Side-chain preferences of a minibinder against a ferric uptake regulator

The binder covers a largely hydrophobic surface of strands and neighboring helices, fringed by charged loops, on a Fur family ferric uptake regulator from Lachnospiraceae. All structures and outcomes here are computed rather than measured, so any change in binding is a prediction.

Target sequence: MTREYKSKYKAWMQAFFRDNPDRRYSAQEVFGRMSESGMKINLATVYRNLERLCDDEFLQGQKLPEEEEMYYRFLQPGMGCTEHLHLYCAKCGKVIHLNCEFMDEISHHLMKEHGFSIDCGESMLVGLCRECRAATERLKMRPAT

Starting binder, 70 residues: SEWIYRNVTISFLDPDLGVRVRLPLRIRVKKSRVKSAKKAIARLFMFFFPDNPYARKAAEDYLREVEAEQ

Folding the sequences together gives this model.
């Protein structure tokens, strides 16, 4: 009974993150989404299940130096998101995976020529995605009414 | 020399877009190479933002700070 009930929470979280692979969420945000869906859960259980999913390499937990809490995102199968730098859009929260041969060449160059590696799981590029940049440019070009 | 972790952040405010652009990195580096790595990161930052004068200024200011480190 208790194990099957806890498996229900894990299954819900797996579906949620699989359906939202482009976003990162805090435990508080996951808790809110679960509560909105009618699921009875406490925050401590949310944390425990998120950490289990990280241990299973289904999710990646990340806390940037300027953030107050841990955020979680879906680790897509294959090349892990932890191996390439991610772009985070400051306006819409979209996470874009910079997963290309070019980024692999940059990583090799940095180690070979400069003697360091980037911990991509603890690193990020924060800027604007193409959609938010285009929307900002359109607003600036609107005629006054 | 010892391998260590270091947090390196370069950022700038882009007033034309109304956004603070940031490159918060955690790096693994030999302690003797930290200064060289910071310089390489500043150049990498300009590579991500080609032709952005705010990014160039931020990277150049960071390079000056790194050169002054002891």
């Amino acid at each position: 009974m208790t194990r099957e009930y806890k498996s229900k929470y894990k299954a819900w979280m797996q579906a949620f993150f699989r359906d939202n692979p482009d976003r990162r969420y805090s435990a508080q945000e996951v808790f809110g989404r679960m509560s909105e869906s009618g699921m009875k859960i406490n925050l401590a259980t949310v944390y425990r299940n998120l950490e289990r999913l990280c241990d299973d390499e289904f999710l990646q937990g990340q806390k940037l130096p300027e953030e107050e809490e841990m955020y979680y995102r879906f680790l897509q199968p294959g090349m892990g998101c932890t191996e390439h730098l991610h772009l985070y859009c400051a306006k819409c929260g979209k996470v874009i995976h910079l997963n290309c041969e070019f980024m692999d060449e940059i990583s090799h160059h940095l180690m070979k020529e400069h003697g360091f590696s980037i911990d991509c799981g603890e690193s990020m590029l924060v800027g604007l995605c193409r959609e938010c940049r285009a929307a900002t440019e359109r607003l600036k070009m609107r005629p006054a009414t | 020399s010892e391998w260590i972790y270091r947090n390196v952040t370069i950022s700038f405010l882009d007033p034309d877009l109304g956004v603070r652009v940031r490159l918060p990195l955690r790096i693994r580096v030999k302690k003797s190479r930290v200064k060289s790595a910071k310089k390489a990161i500043a150049r990498l930052f300009m590579f991500f933002f080609p032709d952005n004068p705010y990014a160039r200024k931020a990277a150049e200011d960071y390079l000056r700070e790194v050169e002054a480190e002891q």

The binder's second strand runs along the target, making backbone hydrogen bonds through Arg22, Pro24, Arg26 and Arg28, while its helix rests against the target's His114, Phe116 and Phe102. Each step alters the binder and is compared with the baseline, the best design so far.

Step 1. V19Q/R26F/F47W replaces Val19, beside the target's Leu128; Arg26, against its Asp119 and Glu122; and Phe47, against its Phe102. The combination is disfavored by the calculation. All three positions keep their partners, and the backbone bonds survive. Removing a positive charge near two acidic residues may be costly, but the substitutions cannot be separated.

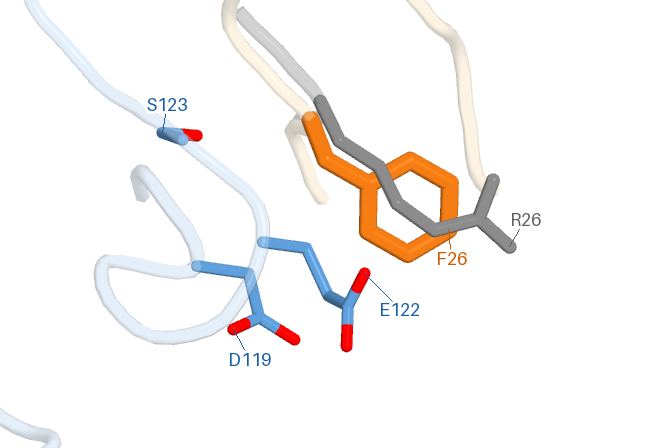
R26F near the target's Asp119, Glu122 and Ser123, with the old side chain gray, the new one orange and target residues blue. Only one of the repeated predictions is pictured each time, with dashes for its possible hydrogen bonds; the discussion ignores those that don't recur across predictions.

Step 2. A37L enlarges a helix residue whose methyl group meets the target's Phe116. The calculation strongly disfavors it. Leucine still touches the ring, so the contacts alone do not explain the loss. The helix probably sits too close to the target here to admit a larger side chain.

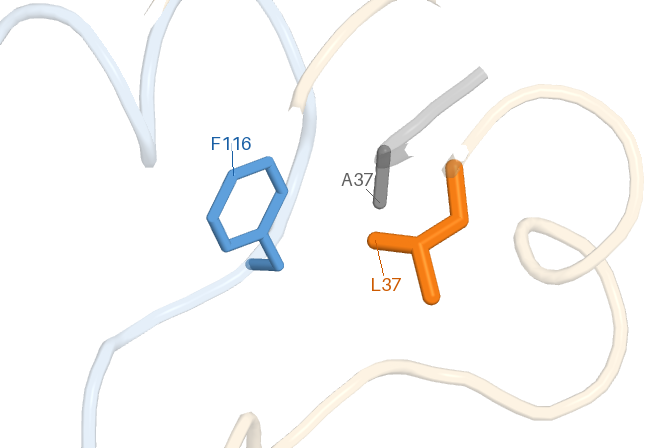
A37L beside the target's Phe116.

Step 3. I27Y puts an aromatic ring where isoleucine contacts the target's Phe116 and Ile118. The prediction is essentially unchanged. Tyr27 keeps Phe116 but loses Ile118, suggesting some latitude in how this hydrophobic patch is covered. The starting design remains the baseline.

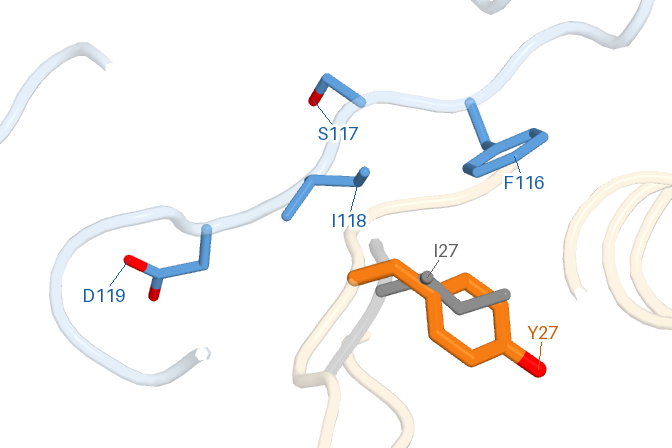
I27Y with the target's Phe116, Ser117, Ile118 and Asp119.

Step 4. F47L removes the binder ring that lies against the target's Phe102. The calculation is indifferent. Leu47 has no consistent partner on the target, so the aromatic pairing appears to contribute little.

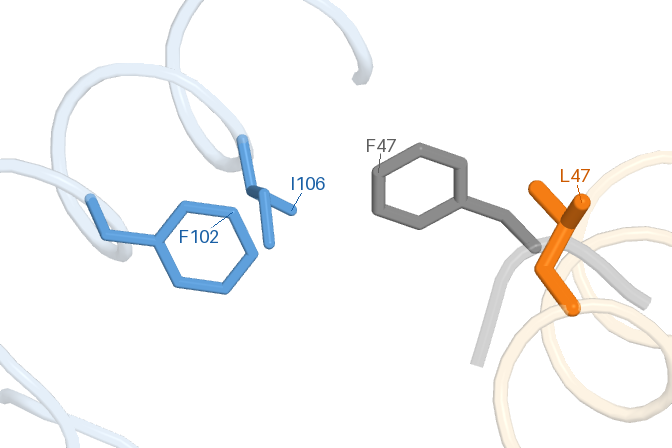
F47L near the target's Phe102 and Ile106.

Step 5. L17W enlarges a loop residue lying against the target's Leu128 and Thr136. It is neither favored nor disfavored. Tryptophan retains both partners and reaches the target's Arg133, while binder Phe49 gains contact with target Gly127. This edge seems to have room for bulk without rewarding it.

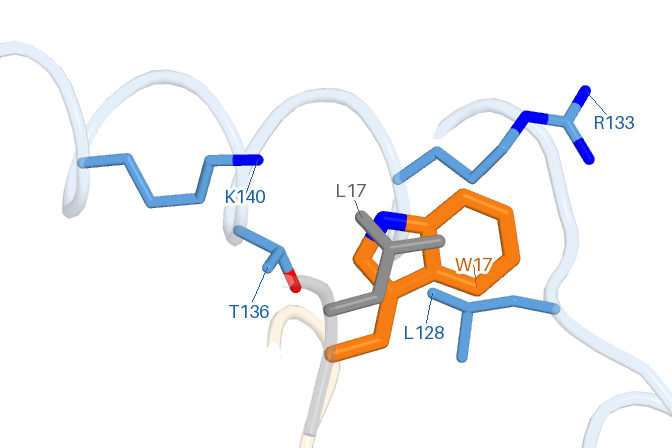
L17W among the target's Leu128, Arg133, Thr136 and Lys140.

Step 6. R22Y/R33L/A37E alters Arg22, which contacts the target's Val126 and forms a salt bridge with its Glu66; Arg33, which hydrogen-bonds to its His114 backbone; and Ala37, against its Phe116. The set is strongly disfavored. Tyr22 adds contact with target Leu64 but cannot form the salt bridge, and Leu33 only grazes His114 and Gly115. Given step 2, a larger, charged Glu37 against Phe116 is a plausible cause.

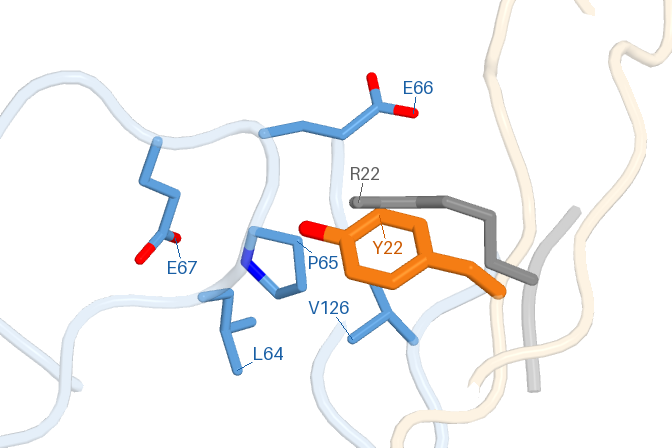
R22Y with the target's Leu64, Pro65, Glu66, Glu67 and Val126.

Step 7. R22Y alone replaces the arginine that pairs with the target's Glu66 and lies against its Val126. The calculation shows no real preference. Tyrosine keeps the backbone bond and contacts target Leu64 and Val126, perhaps offsetting the lost salt bridge with nonpolar contact. The loss in step 6 therefore probably involves position 33 or 37.

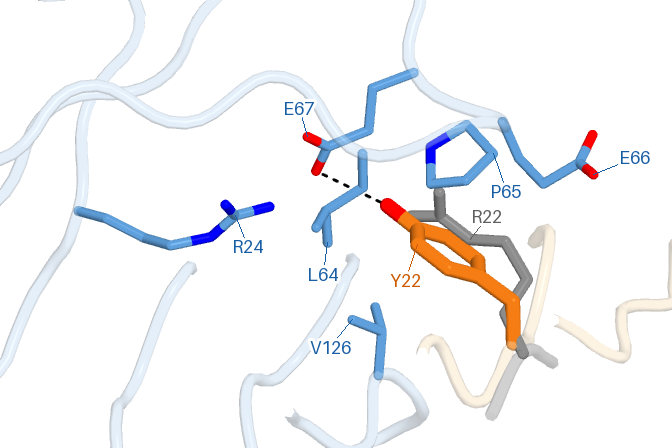
R22Y with the target's Arg24, Leu64, Pro65, Glu66, Glu67 and Val126.

Step 8. P24I replaces a strand proline that touches the target's Met124 and shares a backbone hydrogen bond with it. This substitution is favored by the calculation and enters the baseline. Isoleucine makes the same contacts, so the gain may lie in conformation. Proline lacks an amide hydrogen and fits poorly in most strands, whereas β-branched isoleucine suits them.

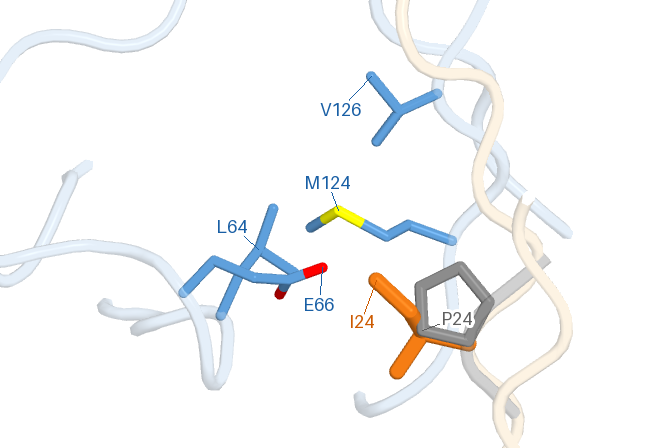
P24I with the target's Leu64, Glu66, Met124 and Val126.

Step 9. D16K/V19D/F47D changes Asp16, whose backbone bonds to the target's Lys140; Val19, now only loosely near its Leu128; and Phe47, against its Phe102. The calculation disfavors the result. Lys16 skims target Glu137 and Lys140, the latter now bonding to the binder's Pro15 backbone, and Asp47 makes no lasting contact. Asp19 meets Leu128, which binder Leu17 loses. Charge on that nonpolar patch, or lysine beside lysine, could be responsible.

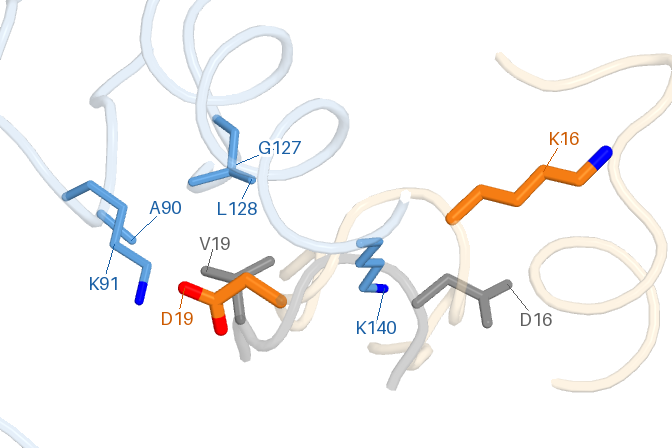
V19D and D16K with the target's Ala90, Lys91, Gly127, Leu128 and Lys140.

Step 10. F48M replaces a helix phenylalanine that, in this baseline, contacts the target's Phe102. The predicted binding stays level. Methionine meets target Leu125 instead, and binder Ala40 loses contact with Phe116. One hydrophobic contact apparently serves about as well as another here.

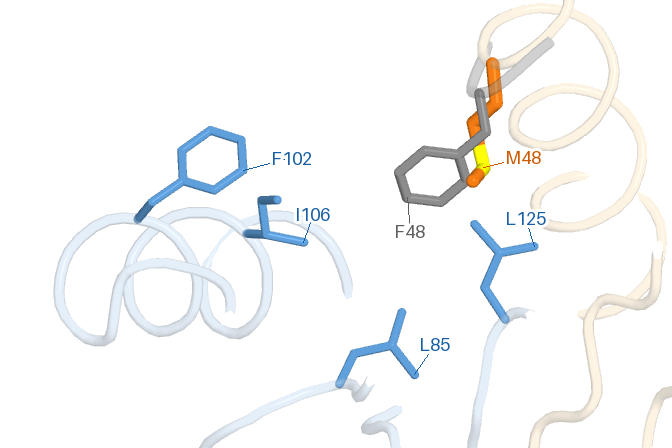
F48M near the target's Leu85, Phe102, Ile106 and Leu125.

Step 11. S32G removes the side chain of a binder loop residue with no regular target contact. The calculation registers no appreciable change. Glycine also stays clear of the target, and its extra flexibility seems harmless.

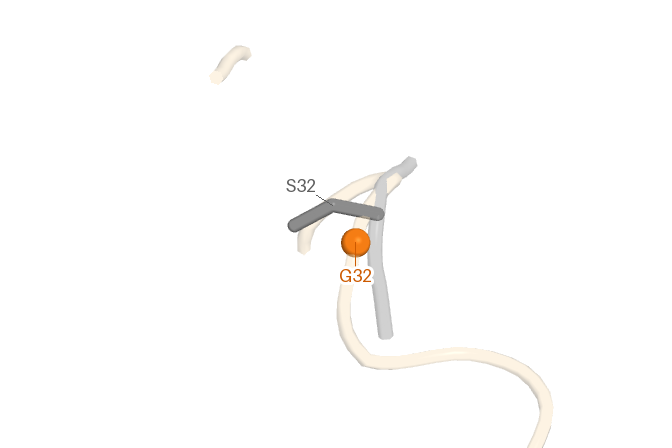
S32G, with no target residue close enough to be drawn.

Step 12. L23V/R33Q/A37T changes Leu23, against the target's Leu125; Arg33, now bonded to the backbone of its Glu113 and His114; and Ala37, against its Phe116. These substitutions are jointly disfavored. Val23 and Thr37 keep their partners, but Gln33 loses the hydrogen bonds and binder Phe49 leaves Leu125. Crowding at position 37 would fit the earlier losses, although thinner coverage of Leu125 may also matter.

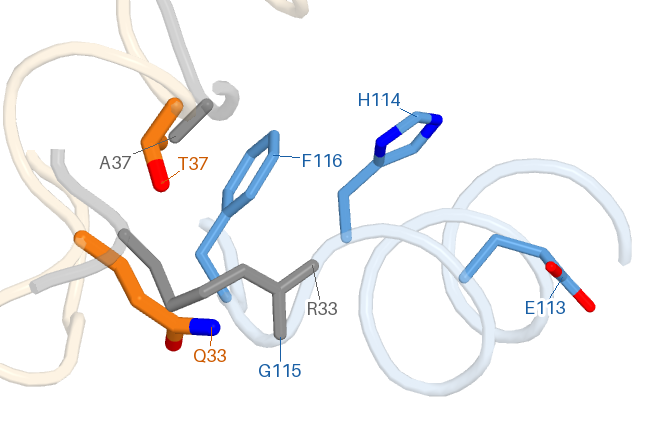
R33Q and A37T with the target's Glu113, His114, Gly115 and Phe116.

Step 13. D16N/R33M/F48S replaces the binder residues that contact the target's Lys140, Glu113 and His114, and Phe102, respectively. The calculation rates it on a par with the baseline. Asn16 and Met33 retain only glancing contacts, and Ser48 has no steady partner. Neither Arg33's hydrogen bonds nor Phe48's ring appears essential, which strengthens the suspicion on position 37 in steps 6 and 12.

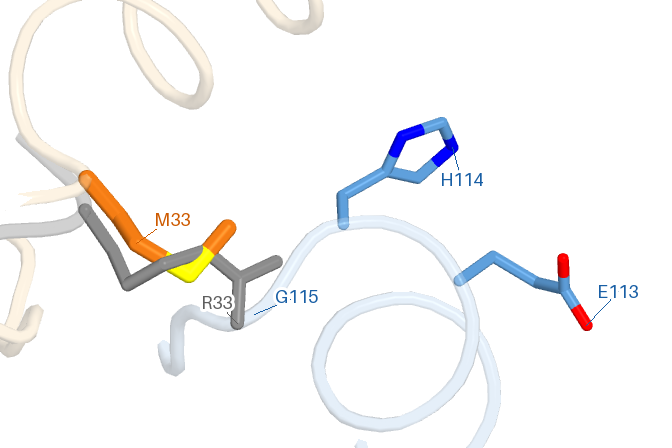
R33M near the target's Glu113, His114 and Gly115.

Step 14. L25I/A40Y/F49L alters Leu25, against the target's Ile118; Ala40, against its His114 and Phe116; and Phe49, against its Leu125. The outcome is neutral. Ile25 keeps its partner, while Tyr40 additionally reaches target Leu110 and hydrogen-bonds to His109. Leu49 and binder Arg33 lose their contacts, so gains and losses may cancel. Position 40 seems roomier than position 37.

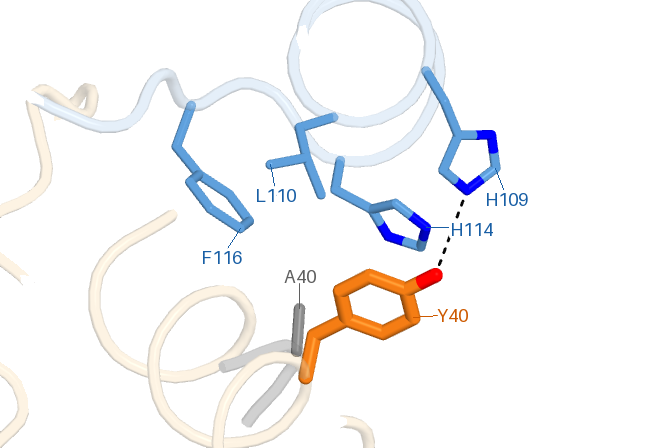
A40Y among the target's His109, Leu110, His114 and Phe116.

Step 15. R22Y/M46K/P50R replaces Arg22, salt-bridged to the target's Glu66, along with Met46 and Pro50, neither in steady contact with the target. The calculation favors the trio, and all three join Ile24 in the baseline. Tyr22 hydrogen-bonds to Glu66 and contacts target Pro65 and Val126. Binder Arg20 takes over the salt bridge, and Ile24 also reaches Pro65. Lys46 and Arg50 remain off the interface. Since R22Y was neutral in step 7, the gain may depend on Ile24 or on indirect effects of the other two substitutions.

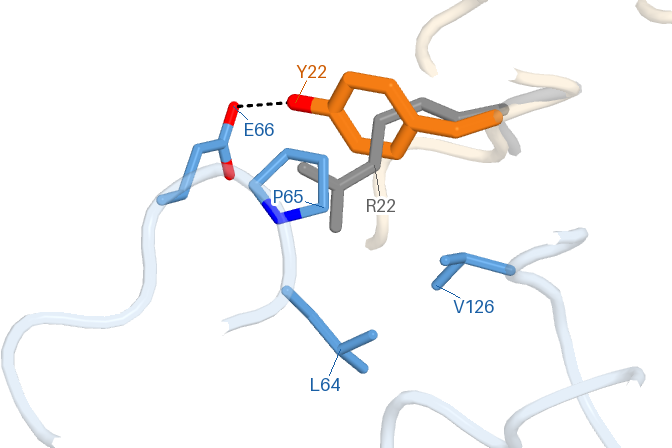
R22Y with the target's Leu64, Pro65, Glu66 and Val126.

Step 16. R20I/R26N/V29I removes the arginines now salt-bridged to the target's Glu66 and Asp119, and enlarges Val29, which meets its Phe116. The variant is heavily disfavored. Ile20 still touches Glu66, Asn26 keeps the backbone bonds and adds a hydrogen bond to the target's Glu122 backbone, and Ile29 stays on Phe116. Losing both salt bridges is the likeliest explanation, though no substitution is isolated.

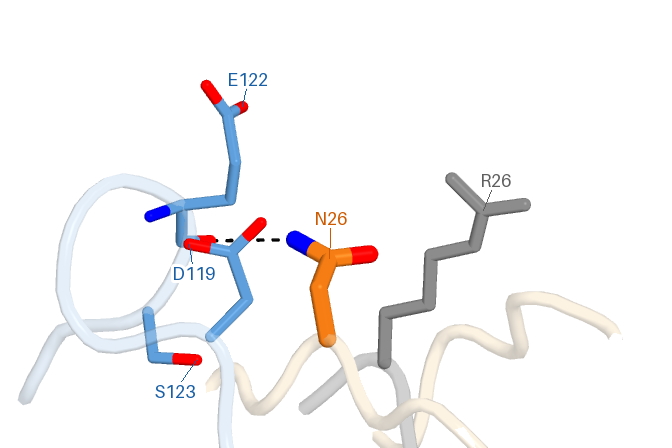
R26N with the target's Asp119, Glu122 and Ser123.

Step 17. R28G/R33Q/A37G trims Arg28, backbone-bonded to the target's Ser117; Arg33, against its His114; and Ala37, against its Phe116. This set is disfavored by the calculation. Gly28 preserves the bond, but Gln33 and Gly37 only brush their partners, and a new contact between binder Leu44 and target Leu110 does not compensate. Glycine may destabilize both strand and helix, and Phe116 may need alanine's methyl group.

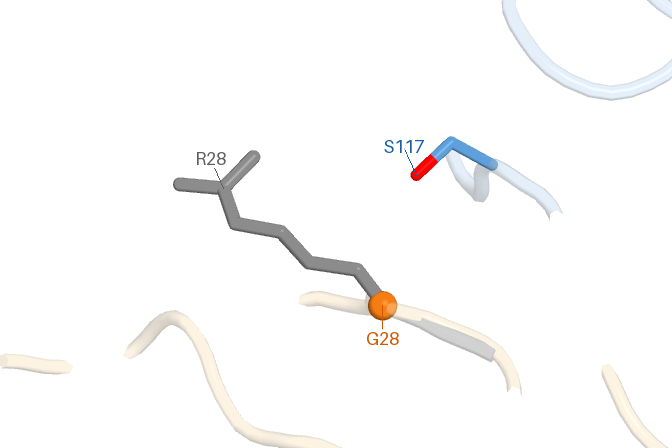
R28G beside the target's Ser117.

The best design is that of step 15, carrying R22Y/P24I/M46K/P50R. The calculation strongly favors it over the start and predicts its interface with confidence.

Final binder: SEWIYRNVTISFLDPDLGVRVYLILRIRVKKSRVKSAKKAIARLFKFFFRDNPYARKAAEDYLREVEAEQ

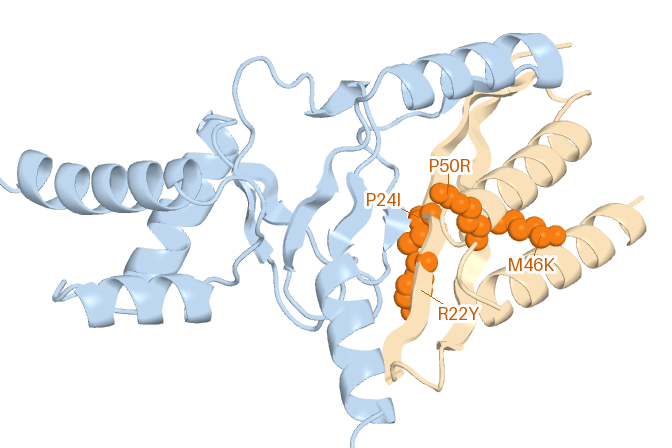
The final complex, with the target pale blue, the binder pale orange and side chains that differ from the start as orange spheres.

The predictions favor a binder whose strand pairs with the target's Val126, Met124, Asp119 and Ser117 through positions 22, 24, 26 and 28, with isoleucine preferred to proline at 24. Hydrophobic side chains at 17, 19, 23, 25, 27, 29 and 41 cover the target's Leu128, Leu125, Ile118 and Phe116. Arginines at 20 and 26 complement its acidic Glu66 and Asp119, and tyrosine at 22 suits Pro65 and Glu66 in the final combination. Position 37, facing Phe116, appears to need alanine, since every variant that changes it is disfavored.

Positions 32, 33, 40 and 47 to 49 seem more permissive, and added bulk at 17 or 27 brings no predicted gain. The calculations argue against enlarging residue 37 and, on the weaker evidence of combined substitutions, against removing the arginines at 20 and 26, placing polar groups at 19, or introducing glycine into the contacting strand and helix.